The target is a glutaredoxin domain-containing protein from Dermanyssoidea.

Target sequence: MDKYLLSAAAVSVVSFYIAARFHKKNRVKMAARQVVNDLIAKNALVVFSKTTCPYCQMVYSILVSDIKAEARFVQLDKRKDGPLIQDVLQEMTGSRSVPKVFVRGSFIGTGDDTRALYENGKLVGILAKAGVKMAQESKL

Starting nanobody, numbered sequentially along the chain: QVQLQESGGGLVQAGGSLRLSCVASGRTISDDRMVWFRQAPGKERKFVAAIYGGNTDYAESVKGRFTISRDNAKNTVHLQMNSLKPEDTAVYYCHSQDIESLLDYWGKGTQVTVSS

Folding the sequences together gives this model.
């Protein structure tokens, strides 16, 4: 067995391994895209978030504490597929950053955008138009 | 009726430049989130650049080469594309999103072909 035959076999094995990893990476990426699409289609209000992110905590305070909206918070730092979901969000919105707020499947903004909509008095109307449940009860 | 019309596509050699325009009629787009997407043959439509308020965002593959801008007086959004590469070949779509109503609008697309 001369070294050229071993080198050719090693190159063939490396090429097969690279191709197999490429196909697996594509399947895993497609699964993450399906997860994102399902979440934003099945929930009127979805926030892609991380539990340690201050802007994510601010969005939670606005949407859940103040408005009392029914919101699906997806904590990417608590999911094995979190980094892949961030890759999908980058392709959809232009960045990997969190929070990302989706209303009725539409990306409406980041943490700063959500705060601006809330402070300008527009956010509640957007959520209501989208059919987001808000457990606000009349106090008087 | 709301319409978005893209223009400025065409055939260009690698390293060249193109300027796309998207003119809106039927609504004022000055407060919309305006996005350019592109779709290569056999591929999914992908984000290129966005402008909303005073902020812009770019796909990593186009940062430093592409610039999105808005001309509110002409109800138009532009995409300046410099240092074009064959992998930039795609149909480019203009997308307008009215954040308050959640309605969105799409242009019909303009072909950009970058030859090596």
């Amino acid at each position: 067995m001369d070294k050229y035959l071993l080198s050719a076999a090693a190159v063939s094995v490396v090429s097969f391994y690279i191709a197999a990893r490429f196909h697996k990476k594509n399947r895993v990426k497609m699964a993450a895209r399906q997860v994102v699409n399902d979440l934003i289609a099945k929930n009127a209000l979805v926030v892609f978030s991380k539990t340690t992110c201050p802007y994510c905590q601010m969005v939670y305070s606005i949407l859940v504490s103040d408005i009392k909206a029914e919101a699906r918070f997806v904590q990417l730092d608590k999911r094995k597929d979190g980094p892949l979901i961030q890759d999908v969000l980058q392709e959809m919105t232009g960045s990997r950053s969190v929070p990302k707020v989706f209303v009725r499947g539409s990306f409406i903004g980041t943490g700063d955008d959500t705060r601006a909509l809330y402070e300008n008095g527009k956010l509640v109307g957007i959520l209501a138009k989208a059919g987001v449940k808000m457990a606000q009860e009349s106090k008087l | 009726q709301v319409q978005l019309q893209e223009s400025g596509g065409g055939l260009v050699q690698a390293g060249g430049s193109l300027r796309l325009s998207c003119v809106a009629s039927g609504r004022t787009i000055s407060d919309d989130r305006m996005v350019w997407f592109r779709q290569a043959p056999g591929k999914e439509r992908k984000f290129v650049a966005a402008i909303y308020g005073g902020n812009t965002d770019y796909a990593e593959s186009v940062k430093g080469r592409f610039t999105i801008s808005r001309d509110n007086a002409k109800n138009t959004v532009h995409l300046q594309m410099n240092s074009l590469k064959p992998e930039d070949t795609a149909v480019y779509y203009c997308h307008s999103q009215d954040i308050e109503s959640l309605l969105d609008y799409w242009g019909k697309g303009t072909q950009v072909t970058v030859s090596s």

All structures and outcomes here are computed predictions, not laboratory measurements.

## Candidate 1

What does I99R/S101G do in the binder's CDR3?

Result: It ranks far worse than the starting design, which remains the incumbent, the best so far. Binder I99 originally rests against target I108 and L117, while S101 grazes target K129. The candidate has no reliable pose. A charge on that hydrophobic patch or a more flexible loop could be responsible.

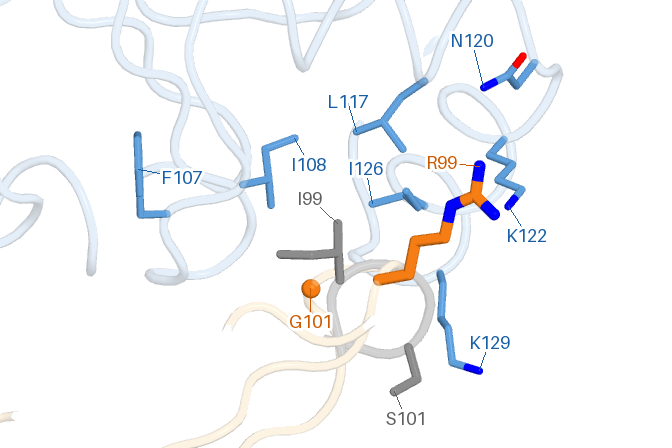
I99R/S101G is overlaid on the earlier pose near target I108, L117 and K129, with old side chains gray, new ones orange and target residues blue. These views use one predicted model apiece and draw its polar contacts as dashes; only those that persist from model to model count as bonds in the text.

## Candidate 2

How does Y52W/Q97S, spanning CDR2 and CDR3, compare?

Result: It ranks about the same, and the incumbent stays. Binder Y52 only brushes target D113, whereas the larger W52 lies against both I108 and D113. Meanwhile, S97 loses the hydrogen bond that Q97 makes to the backbone of target F107, and binder I99 loses contact with target L117. Gains and losses may cancel.

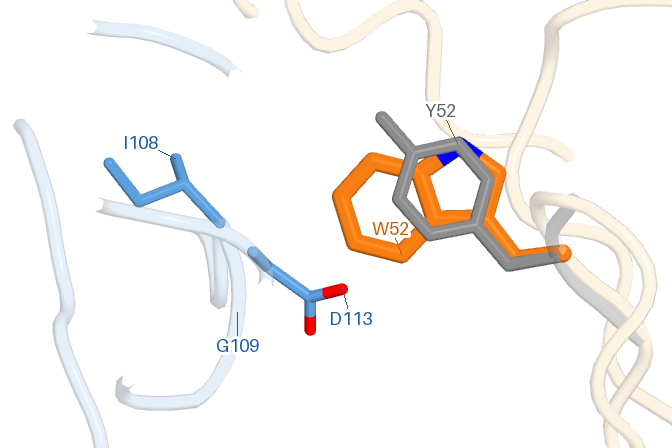
Y52W is shown with target I108, G109 and D113.

## Candidate 3

What happens with R33H/L102W, in CDR1 and CDR3?

Result: The pair ranks far worse. In the incumbent, binder R33 leans on target F107, and L102 meets target I126 and A130. The candidate cannot be placed with confidence. Histidine may lack arginine's reach, or tryptophan may crowd the leucine's site.

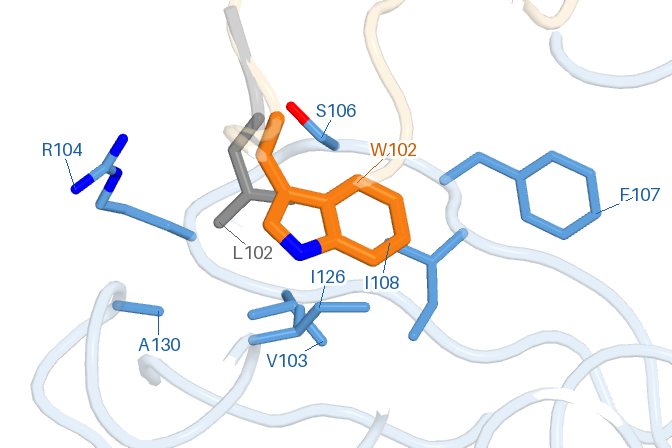
L102W is overlaid on the earlier pose near target V103, I126 and A130.

## Candidate 4

Where does the CDR3 pair Q97T/E100F rank?

Result: Far worse than the incumbent. Binder Q97 hydrogen-bonds to the backbone of target F107, and E100 forms a salt bridge with target K122. The new pose is uncertain, but threonine may be too short for the first interaction, and phenylalanine lacks the charge for the second.

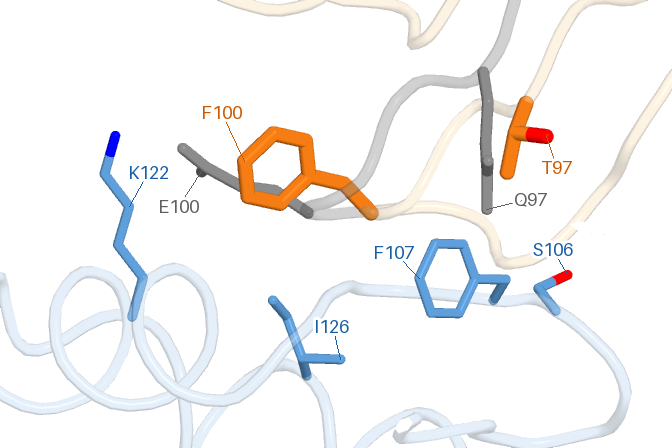
Q97T/E100F appears with target S106, F107, K122 and I126.

## Candidate 5

What comes of Y52F/I99V, in CDR2 and CDR3?

Result: This candidate ranks far worse. It removes a hydroxyl from binder Y52, which skims target D113, and a methyl group from I99, which sits on target I108 and L117. Both changes are chemically modest, yet no dependable pose emerges to show which matters.

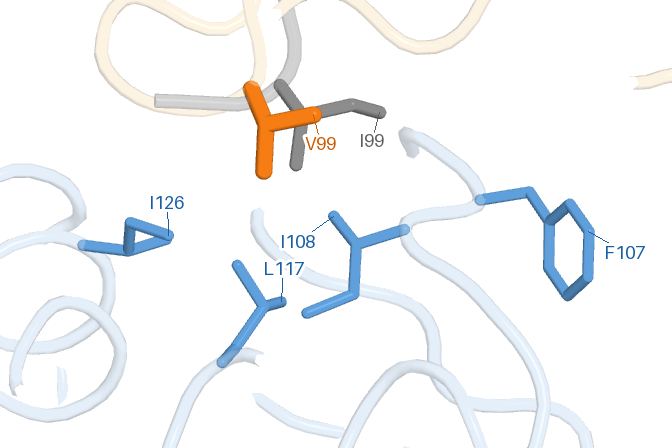
I99V is shown among target F107, I108, L117 and I126.

## Candidate 6

How does Q97E fare alone in CDR3?

Result: It ranks worse, and its placement is uncertain. Glutamate has nearly glutamine's shape but replaces the amide with a charged group that normally cannot donate a hydrogen bond. This suggests that the link to target F107's backbone relies on a donor.

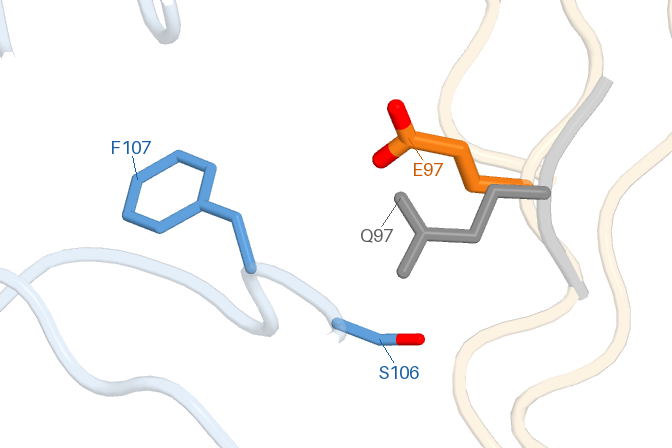
Q97E appears beside target S106 and F107.

## Candidate 7

What is the effect of E100L/S101T, at adjacent CDR3 positions?

Result: The ranking is far worse, with no trustworthy pose. Leucine cannot reproduce binder E100's salt bridge to target K122, and threonine adds a branch where S101 lightly touches target K129. The lost charge is a plausible cause, though it is not isolated.

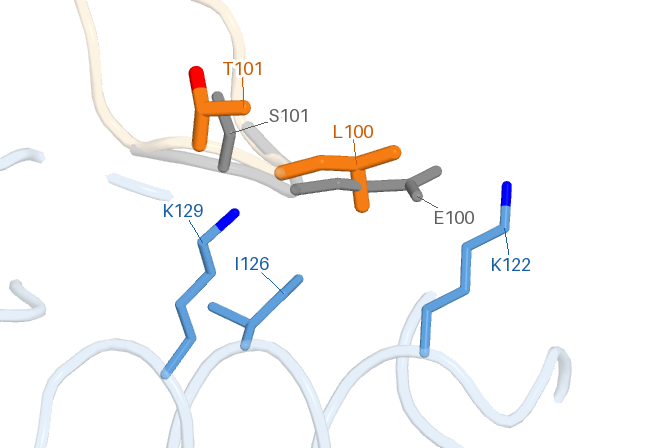
E100L/S101T is shown with target K122, I126 and K129.

## Candidate 8

What if Q97W puts an aromatic ring in CDR3?

Result: It ranks far worse. Binder Q97's slender amide reaches the backbone of target F107, while the tryptophan variant has no clear placement. The bulky ring probably fits poorly against this target strand.

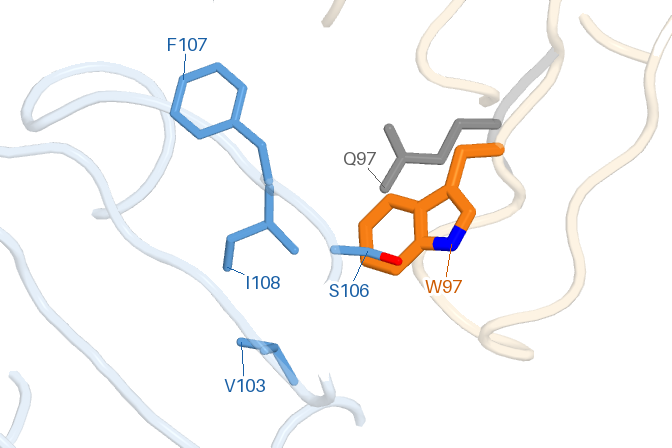
Q97W appears with target V103, S106, F107 and I108.

## Candidate 9

How does D57R/E100W, in CDR2 and CDR3, perform?

Result: Together the substitutions rank far worse. Binder D57 has only a glancing contact with target T93, while E100 pairs with target K122. New contacts cannot be read reliably. Every candidate replacing E100 has fallen far behind, which points to the salt bridge, although each carries a second substitution.

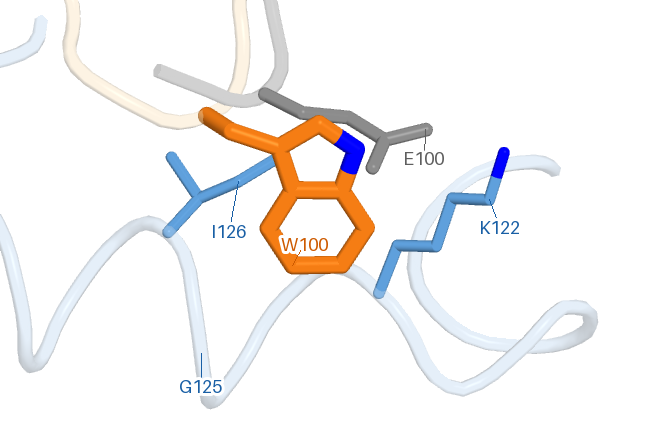
E100W is shown near target K122, G125 and I126.

## Candidate 10

What does R33W/L102V do across CDR1 and CDR3?

Result: It ranks far worse and yields no credible pose. A rigid ring replaces the flexible binder arginine lying on target F107, and valine shortens the side chain that meets target I126 and A130. This pair alone cannot separate the two effects.

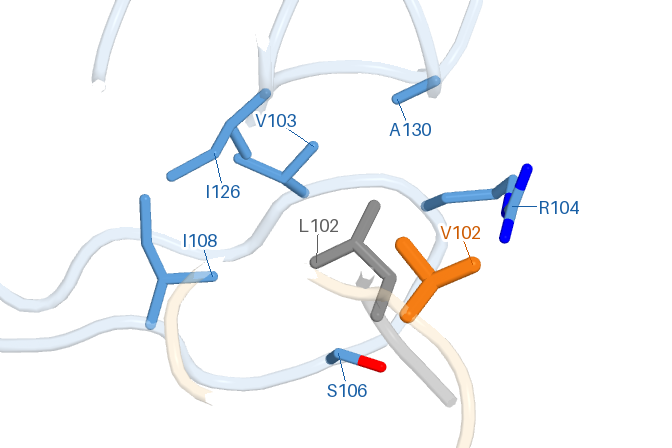
L102V is overlaid on the earlier pose near target V103, R104, I126 and A130.

## Candidate 11

Where does R33L, alone in the binder's CDR1, rank?

Result: Far worse than the incumbent. The candidate's pose is unresolved, but hydrophobicity alone appears insufficient beside target F107. Arginine's length and flat, charged tip may suit that aromatic ring better than leucine does.

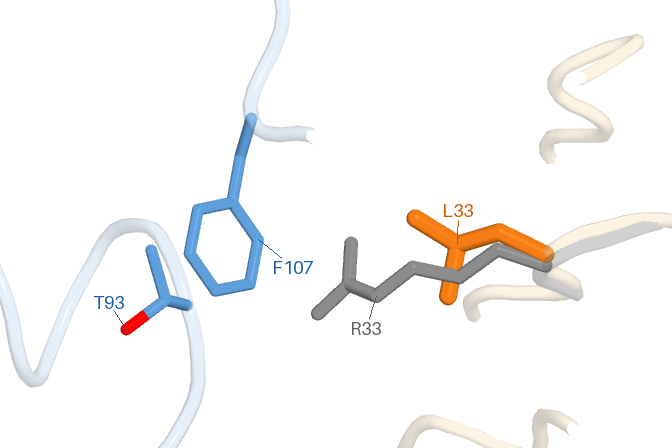
Binder R33L is overlaid on the earlier pose beside target T93 and F107.

## Candidate 12

What happens with I99V by itself in CDR3?

Result: It ranks worse, without a reliable placement. Valine may fill the space against target I108 and L117 less completely than isoleucine. The drop is smaller than with Y52F/I99V, suggesting that Y52F adds to the loss in that pair.

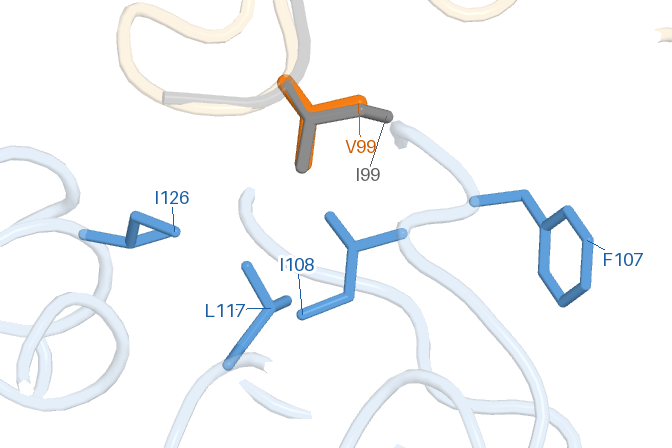
I99V appears with target F107, I108, L117 and I126.

## Candidate 13

How does D57N/L103E, in CDR2 and CDR3, compare?

Result: It ranks far better and becomes the incumbent. Where binder D57 hardly meets target T93, N57 hydrogen-bonds to its backbone, perhaps because asparagine supplies a donor that aspartate lacks. Elsewhere, binder L102 loses contact with target A130. Binder position 103 has no steady target contact before or after, so contacts do not explain any role it plays. Neither substitution can take sole credit.

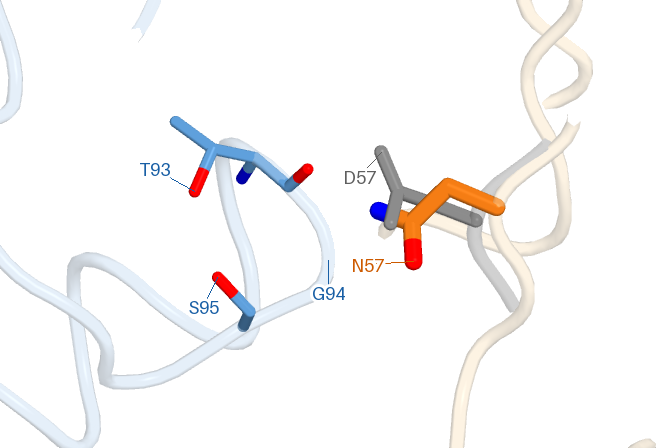
D57N is shown beside target T93, G94 and S95.

## Candidate 14

What comes of N57D/Q97L, in the incumbent's CDR2 and CDR3?

Result: The pair ranks far worse, so the incumbent keeps D57N/L103E. Back as aspartate, binder residue 57 loses its bond to target T93 and has no steady contact. L97 touches target S106 but cannot make glutamine's hydrogen bond to F107. The new contact apparently does not offset the lost backbone bonds.

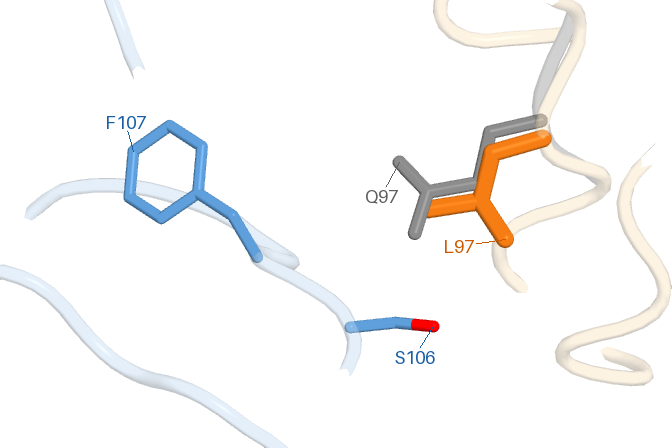
Q97L appears next to target S106 and F107.

## Candidate 15

What is the effect of L102V alone in the incumbent's CDR3?

Result: It ranks better and is carried forward. In the incumbent, binder L102 lies against target V103 and I126; V102 keeps V103 and meets R104 in place of I126. The shorter branch may fit more snugly there. The same substitution is part of the far worse R33W/L102V, so that loss may reflect R33W or the absence of D57N/L103E.

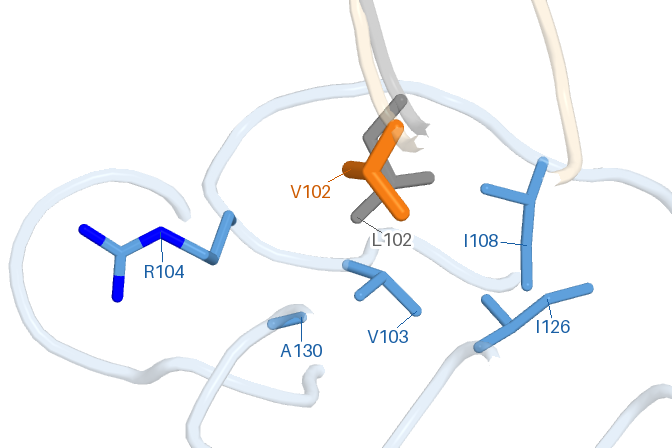
L102V is shown with target V103, R104, I108, I126 and A130.

## The final design

The overall best carries D57N/L102V/L103E. It ranks far better than the start, and its interface is predicted with confidence.

Final sequence: QVQLQESGGGLVQAGGSLRLSCVASGRTISDDRMVWFRQAPGKERKFVAAIYGGNTNYAESVKGRFTISRDNAKNTVHLQMNSLKPEDTAVYYCHSQDIESVEDYWGKGTQVTVSS

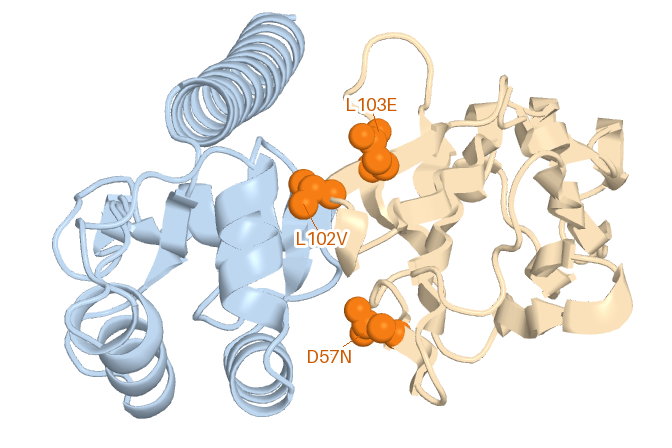
The whole final complex shows the target in pale blue, the binder in pale orange and the D57N/L102V/L103E side chains as orange spheres.

## What does this target want from a binder?

The predictions favor arginine at binder position 33 against target F107, and glutamine at 97 bonded to that residue's backbone. Further along CDR3, they favor isoleucine at 99 on target L117, glutamate at 100 opposite target K122, and, alongside D57N/L103E, a compact valine at 102 against target V103 and R104.

Binder N57 and E103 are favored as a pair. The N57 bond to target T93 is not among the final design's contacts, so the reason remains uncertain.

The framework also carries the modelled interface, though no candidate tests it. Binder F47 makes a backbone-to-backbone hydrogen bond with target E91 and rests on T93 and G94. Binder K46 forms a salt bridge with target E91, and binder E44 touches the target's own R33.

The predictions disfavor leucine at binder 33, glutamate or tryptophan at 97, and valine at 99. Serine at 97 is tolerated in the company of Y52W, without gain. Hydrophobic replacements for E100 also look best avoided, though that evidence comes only from paired substitutions.